# Antibody mutations against the Gnk2-homologous domain of cysteine-rich receptor-like protein kinase 22

The target was a Gnk2-homologous domain of cysteine-rich receptor-like protein kinase 22 from Arabidopsis thaliana.

Target sequence: IEPQYLVLNTATIASDLTDFKNIWEDLTSRTITAASAARSTPSSSDNHYRVDFANLTKFQNIYALMQCTPDISSDECNNCLQRGVLEYQSCCGNNTGGYVMRPICFFRWQLFTF

Starting antibody Fv, with its heavy chain (HC) and light chain (LC) each numbered sequentially: VH: QVQLQESGPGLVAPSQSLSITCTVSGFSLTSYTVNWVRQPPGKGLEWLGMIYRSGDTHYNSALKSRLSISKDNSKSQVFLKMNSLHTDDTARYYCARRSSYLMDYWGQGTTLTVSS VL: DIVLTQSPASLSASVGETVTITCRASGNIDKFLAWYQQKQGKSPQLLVYSASKLEDGVPSRFSGSGSGTQYSLKINSLQPEDFGSYYCQHYGLNKATFGGGTKLEIK

This is the structural model for those sequences.
């Protein structure tokens, strides 16, 4: 099992934000898929990196960043990021931001742009 | 109250296509992911796939080439389509709501028999 | 892909007995494991999630445990309504995997 580190913003999500967990799960799932996919251009050095967002309310977005080291496969990146997201959600999913650092991948989310 | 109800054709010939509808109430498809699961007679549960609130879909890799999940949010309906049926596809088909990655509410299921 | 192996495939027990059902994963699943009960002729119902947390309304005679690759469901003081099939499930963002099931018959 690879070592991992969690760093959390201790503020919590406002109580009137319905659907937060479901929107967060959707956002993280598609951002992982995009980050782990191989680029269509072989010369690109930017494989395994993606920033994306979702609307939480009309005036509030949530933002996610997913990243893996460039030397691993799409499947390895996908698995690493998915494990990080699951671990974060099981402990910490109501915070207003946080990140997970693992040896070969990194996941961060927050209420503002990167 | 949360409810899911599956409806389908009951009996289908081999090589044909299946279409099963899951009608939901007590929650919105714009808020929740829905799973499809099947159970052959006398056997265990097999996950088929899911559709996120956004419409993004994911499938059991062994069946992906034959499956399609879609939905109509305004009608509160989720659709499972499966092509190229064979007798091994005979099973009870369930839809189930996802909450926190888990299947917290299930429909009663609908039986599909694939037979000549 | 993770494969879940349940054992035993079936068992019989008397009312009042305690039984344990096991679920072994082909790789570490970090307690992302649930247990479902399916009574005869009914749809499955969630019992346990996160390996050991009981779903609301589930009797306290049910308990889950385990970590890594080894997980168990224990049913203390079996009741007649407990007969049926039990399934473990590994869950994740974009897929779900069920064990083969354990059929529990009450003598």
């Amino acid at each position: 099992i690879e070592p991992q580190y969690l760093v959390l913003n201790t503020a919590t999500i406002a109580s009137d934000l319905t659907d937060f967990k479901n929107i967060w799960e959707d956002l993280t799932s598609r951002t992982i898929t995009a980050a782990s996919a191989a680029r269509s251009t072989p010369s690109s050095s930017d494989n395994h990196y993606r920033v994306d967002f979702a609307n939480l309310t009309k005036f509030q977005n949530i933002y996610a960043l997913m990243q893996c080291t460039p030397d691993i496969s799409s499947d390895e990146c996908n698995n690493c990021l998915q494990r990080g997201v699951l671990e974060y959600q099981s402990c910490c999913g109501n915070n207003t931001g946080g990140y997970v650092m693992r040896p070969i991948c990194f996941f961060r989310w927050q209420l503002f742009t990167f | 109250q949360v409810q899911l109800q599956e409806s389908g054709p009951g009996l289908v010939a081999p090589s044909q296509s299946l279409s099963i509808t899951c009608t939901v109430s007590g929650f919105s498809l714009t808020s929740y992911t829905v799973n499809w699961v099947r159970q052959p007679p006398g056997k265990g549960l097999e996950w088929l796939g899911m559709i996120y609130r956004s419409g993004d879909t994911h499938y059991n890799s062994a069946l992906k080439s034959r499956l399609s999940i879609s939905k109509d949010n305004s009608k509160s309906q989720v659709f499972l389509k499966m092509n190229s049926l064979h007798t091994d596809d005979t099973a009870r088909y369930y839809c189930a709501r996802r909450s926190s990655y888990l299947m917290d509410y299930w429909g009663q299921g609908t039986t599909l028999t694939v037979s000549s | 892909d993770i494969v879940l192996t349940q054992s035993p495939a079936s068992l019989s027990a008397s009312v009042g007995e305690t039984v344990t059902i096991t679920c072994r994963a082909s790789g570490n699943i970090d307690k992302f494991l649930a247990w479902y009960q399916q009574k005869q002729g009914k749809s499955p119902q969630l019992l346990v999630y996160s390996a050991s947390k009981l779903e609301d309304g589930v009797p306290s005679r049910f308990s889950g445990s385990g970590s890594g690759t080894q997980y168990s469901l224990k049913i203390n003081s079996l009741q007649p309504e407990d007969f049926g099939s039990y399934y473990c499930q590994h869950y994740g963002l974009n897929k779900a995997t069920f064990g083969g099931g354990t059929k529990l018959e009450i003598k």

None of these antibodies was made or assayed, and all structures and binding effects are predictions.

## CDR-H1 and CDR-L1

The first candidate, HC S31R/Y32W with LC D30W, was expected to be a stronger binder than the starting design. HC R31 replaced a hydrogen bond to target D19 with a salt bridge and packing, keeping the backbone hydrogen bond to target N22. HC Y32 had only grazed N22, whereas the larger tryptophan lay against target T18. LC W30 still packed against target R83 but gave up the aspartate's salt bridge. The three mutations were carried forward together as the current lead.

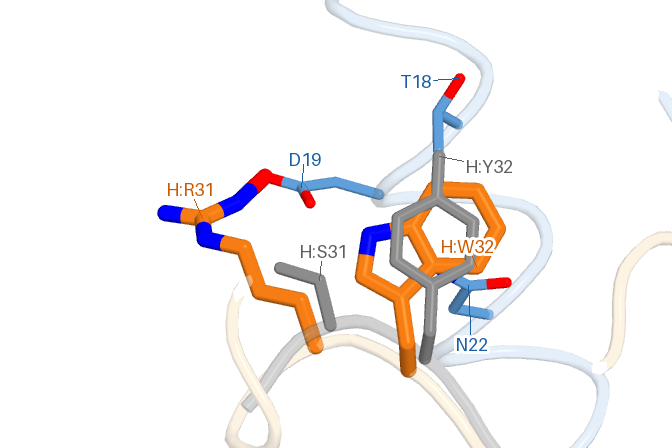
HC S31R/Y32W beside target T18, D19 and N22, with old side chains in gray, new ones in orange and target residues in blue. Each close-up shows one of several predicted models, with close polar atoms joined by dashes; the text goes by what most predictions agree on, which may be fewer bonds.

## CDR-H3 and the surrounding loops

HC Y101F with LC G92K was expected to give a much weaker binder, and no reliable complex was obtained. HC Y101, in CDR-H3, had rested against target E25, L86 and Q89, while LC G92, in CDR-L3, had only brushed L86. Either the missing hydroxyl or a long, charged side chain beside that leucine could have been responsible.

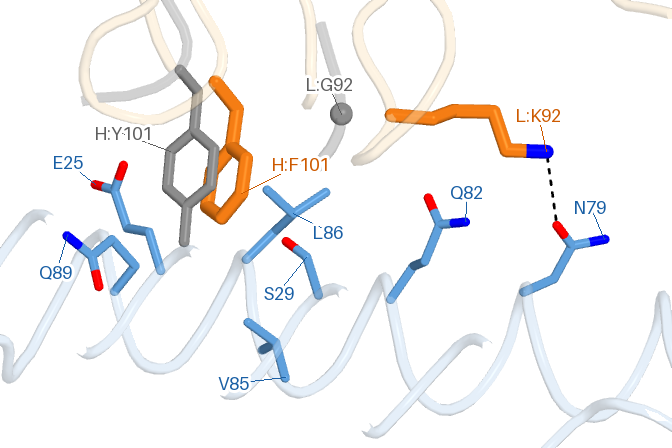
HC Y101F and LC G92K among target residues including E25, V85, L86 and Q89.

A far weaker binder was also predicted from HC Y52E with LC W30E. HC Y52, in CDR-H2, had packed against target D26 and S29 and hydrogen-bonded to the latter. The glutamate made no lasting contact, and HC S54 and LC N94 lost hydrogen bonds to D26 and S29, respectively. LC E30 formed salt bridges with target R83 and R102, but the gains on that side did not compensate. Exchanging a ring for a negative charge near D26 was the likelier cause.

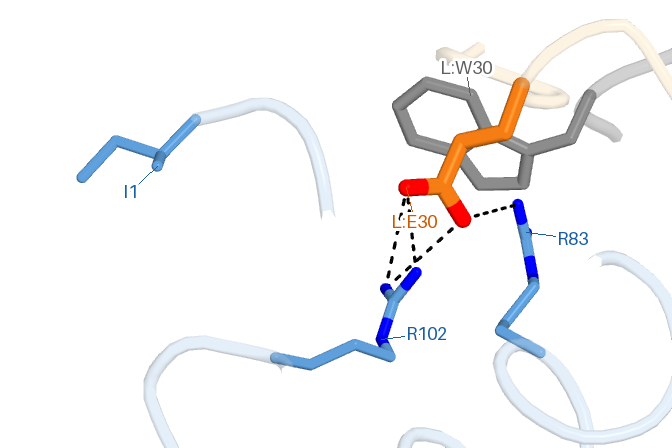
LC W30E with target I1, R83 and R102.

On its own, HC Y101R was expected to produce a much weaker binder, whose position on the target could not be established. Arginine might have paired with target E25, but this position also lay against L86, which suggested that it needed a nonpolar surface more than a complementary charge.

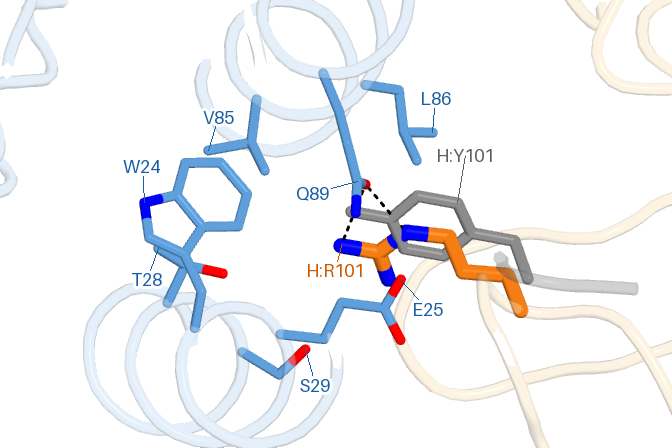
HC Y101R near target W24, E25, L86 and Q89.

The candidate combining HC Y101T with LC F32H/N94I was likewise expected to be a far weaker binder. The mutations shortened the side chain at HC 101, put a more polar ring where LC F32 had covered target L86 and E87, and removed the amide through which LC N94 bonded to target S29. Without a dependable structure, their effects could not be separated.

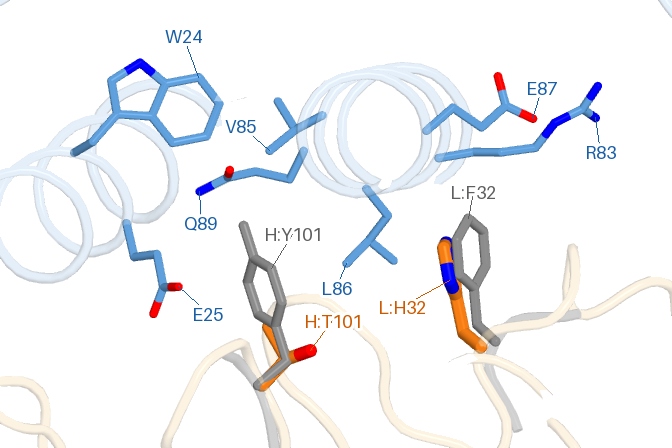
HC Y101T and LC F32H, laid onto the earlier design's pose, near target E25, L86, E87 and Q89.

## Polar contacts of CDR-H2 and CDR-L1

HC S54Q yielded what was expected to be a weaker binder. The serine had hydrogen-bonded to target D26 through both backbone and side chain, whereas glutamine made only glancing contact with D26 and R30. New contacts from HC R31 to target I23 and from HC S100 to target E25 did not offset the loss. The longer side chain apparently could not reproduce this close-range bonding.

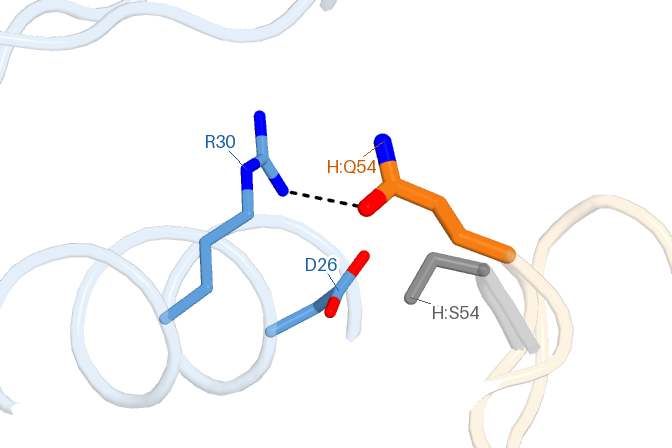
HC S54Q beside target D26 and R30.

The more conservative HC S54T was also expected to be a weaker binder. Threonine retained a hydroxyl, yet it scarcely reached target D26 and the hydrogen bonds disappeared, although LC K53 gained one to the backbone of target S90. Together with glutamine, this implied that serine's small size mattered as well as its polarity.

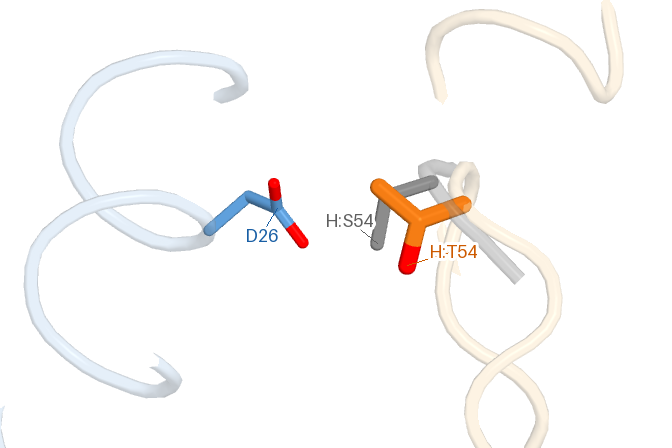
HC S54T beside target D26.

The reversion LC W30D was expected to be about as strong a binder as the current lead, which kept its tryptophan. Aspartate traded packing against target R83 for a salt bridge, but sat close to the like-charged target E87. Since either residue served, the first candidate's advantage probably came from its HC pair.

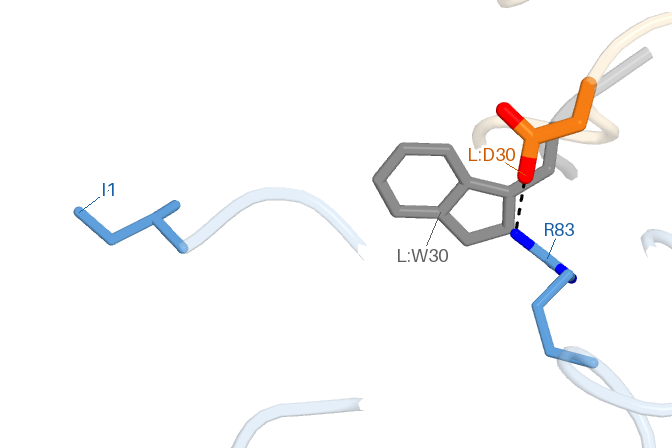
LC W30D with target I1 and R83.

## The nonpolar contacts around target L86 and S29

With HC Y101T and LC F32L/Y91F, the antibody was expected to be a much weaker binder, and its placement was uncertain. All three original residues had bordered target L86, although LC Y91 did so only marginally. Two rings gave way to smaller side chains, plausibly leaving that leucine poorly covered.

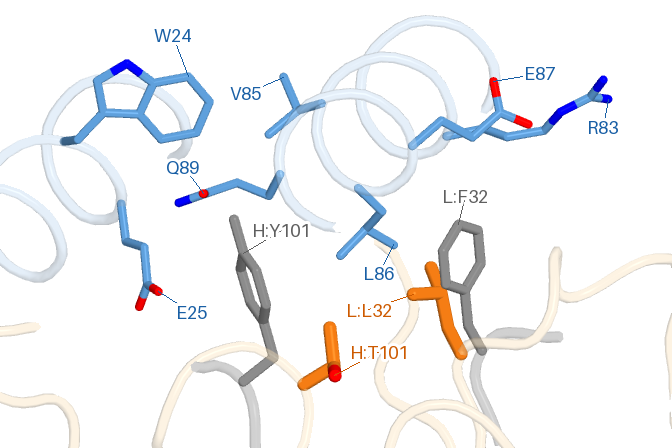
HC Y101T and LC F32L, laid onto the earlier design's pose, around target E25, L86, E87 and Q89.

HC Y52L/Y101V with LC L93T was expected to be a far weaker binder too. Besides removing the tyrosines facing target D26 and E25, it shortened LC L93, which had nestled among target S29, Q82, V85 and L86. No credible complex emerged, so lost packing across both target helices remained only a possible explanation.

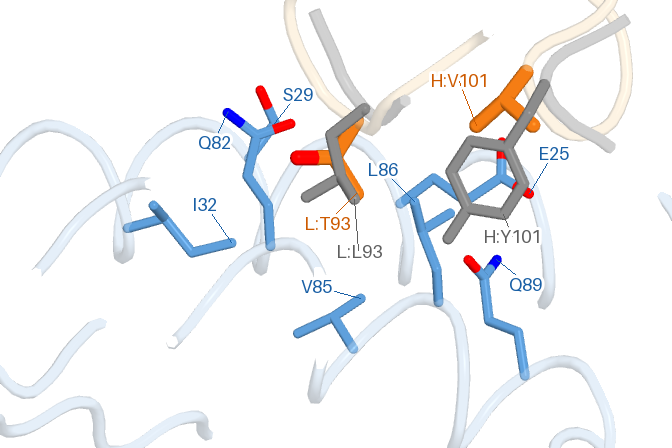
LC L93T and HC Y101V near target E25, S29, Q82, V85, L86 and Q89.

The prediction for HC Y52K/R53K with LC L93F was again a much weaker binder, with no settled orientation. Two lysines offered positive charge to target D26, but displaced the ring of HC Y52 and an arginine that already formed a salt bridge there. Phenylalanine may also have been too bulky for the space LC L93 had filled.

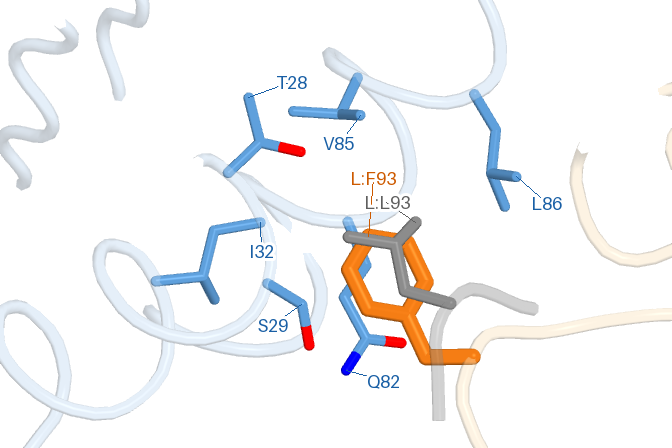
LC L93F among target T28, S29, I32, Q82, V85 and L86.

## CDR-H2 and CDR-H3 along the E25–D26 helix

HC R53N was expected to make a stronger binder, and this candidate became the current lead. Arginine had packed against target N22, I23 and D26, with a salt bridge to D26, whereas asparagine packed and hydrogen-bonded with D26 alone. Meanwhile HC R31 lost its backbone bond to N22, but reached I23 and bonded to the backbone of target N55 and L56 in a strand. The shorter residue may have made room for this rearrangement.

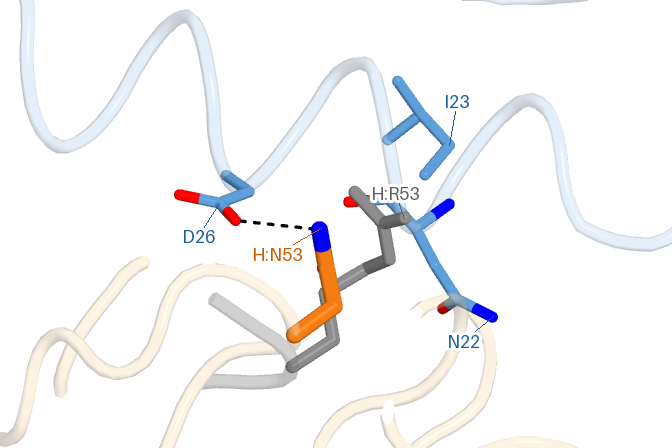
HC R53N with target N22, I23 and D26.

A stronger binder was also expected from HC D56P/Y101L, and both mutations entered the current lead. Proline made no persistent target contact, but removed a negative charge from beside target D26. Leucine lost the tyrosine's hydrogen bond to target Q89, yet preserved the packing against E25, L86 and Q89 and added a backbone hydrogen bond to E25. LC K53 also bonded to the backbone of target S90. Neither mutation could be credited alone, but an aromatic ring was evidently dispensable at HC 101 in this setting.

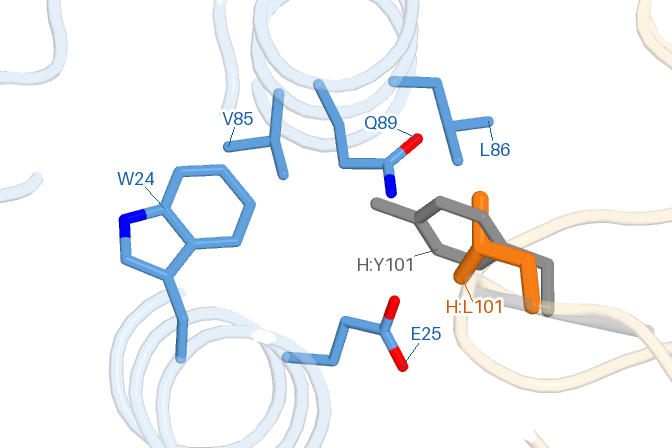
HC Y101L near target W24, E25, V85, L86 and Q89.

HC Y52H/S54Y with LC F32L was expected to be a much weaker binder than that lead and gave no trustworthy complex. It altered the ring lying across target E25, D26 and S29, replaced the serine bonded to D26, and removed the ring over target L86 and E87. Bulk at HC 54 was a reasonable suspect given the glutamine and threonine results, although the other mutations may have contributed.

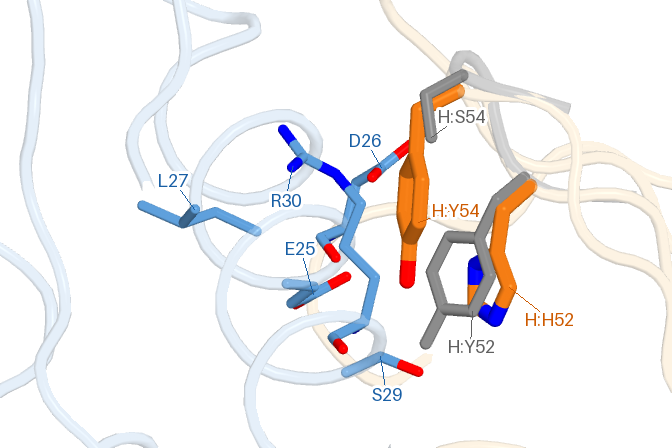
HC Y52H/S54Y, laid onto the earlier design's pose, beside target E25, D26, S29 and R30.

Restoring arginine through HC N53R was expected to leave the binder neither stronger nor weaker, so asparagine was retained. Arginine regained its salt bridge to target D26 and its packing against I23, and HC T33 formed hydrogen bonds to target N22. However, the arginine approached the like-charged target R30, and HC S54 lost its backbone bond to D26. Asparagine's earlier advantage therefore seemed to depend on the surrounding sequence.

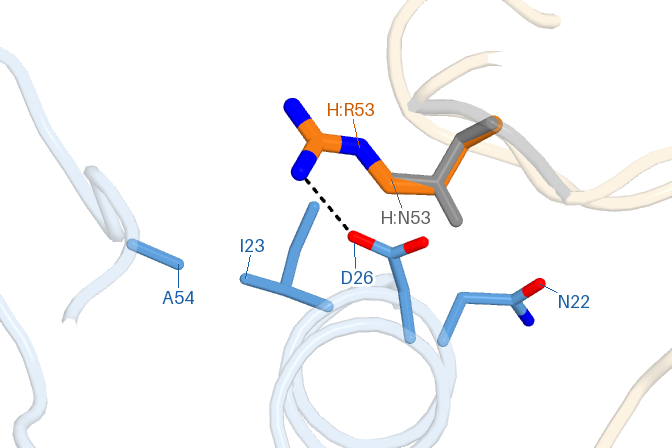
HC N53R with target N22, I23, D26 and A54.

## The interface as a whole

The best design carried HC S31R/Y32W/R53N/D56P/Y101L and LC D30W. It was expected to be a far stronger binder than the starting antibody, and its interface was modelled with confidence.

Its sequence was: VH: QVQLQESGPGLVAPSQSLSITCTVSGFSLTRWTVNWVRQPPGKGLEWLGMIYNSGPTHYNSALKSRLSISKDNSKSQVFLKMNSLHTDDTARYYCARRSSLLMDYWGQGTTLTVSS VL: DIVLTQSPASLSASVGETVTITCRASGNIWKFLAWYQQKQGKSPQLLVYSASKLEDGVPSRFSGSGSGTQYSLKINSLQPEDFGSYYCQHYGLNKATFGGGTKLEIK

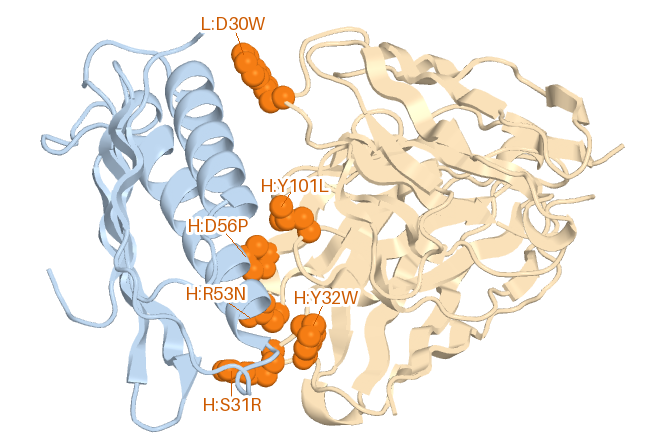
The final complex, with the target in pale blue, the binder in pale orange and side chains that differ from the start as orange spheres.

Along the target helix running from D19 to S29, the predictions favored close polar contacts supported by packing. Arginine at HC 31 paired with D19, beside a tryptophan at HC 32 covering T18, D19 and N22. Target D26 was best served by a small serine at HC 54, with asparagine or, depending on context, arginine at HC 53. Tyrosine at HC 52 lay across E25, D26 and S29, while HC R98 formed a salt bridge with E25 and LC N94 bonded to S29.

Toward the helix bearing target V85 and L86, the predictions favored substantial nonpolar side chains: leucine or tyrosine at HC 101, leucine at LC 93 and phenylalanine at LC 32. LC 30 was more permissive, meeting target R83 with either tryptophan or aspartate.

The clearest changes to avoid were arginine at HC 101 and enlargement of HC S54. On the less direct evidence of combined mutations, the predictions also disfavored acidic residues near target D26, short branched residues at HC 101, and replacement of HC Y52, LC F32 or LC L93.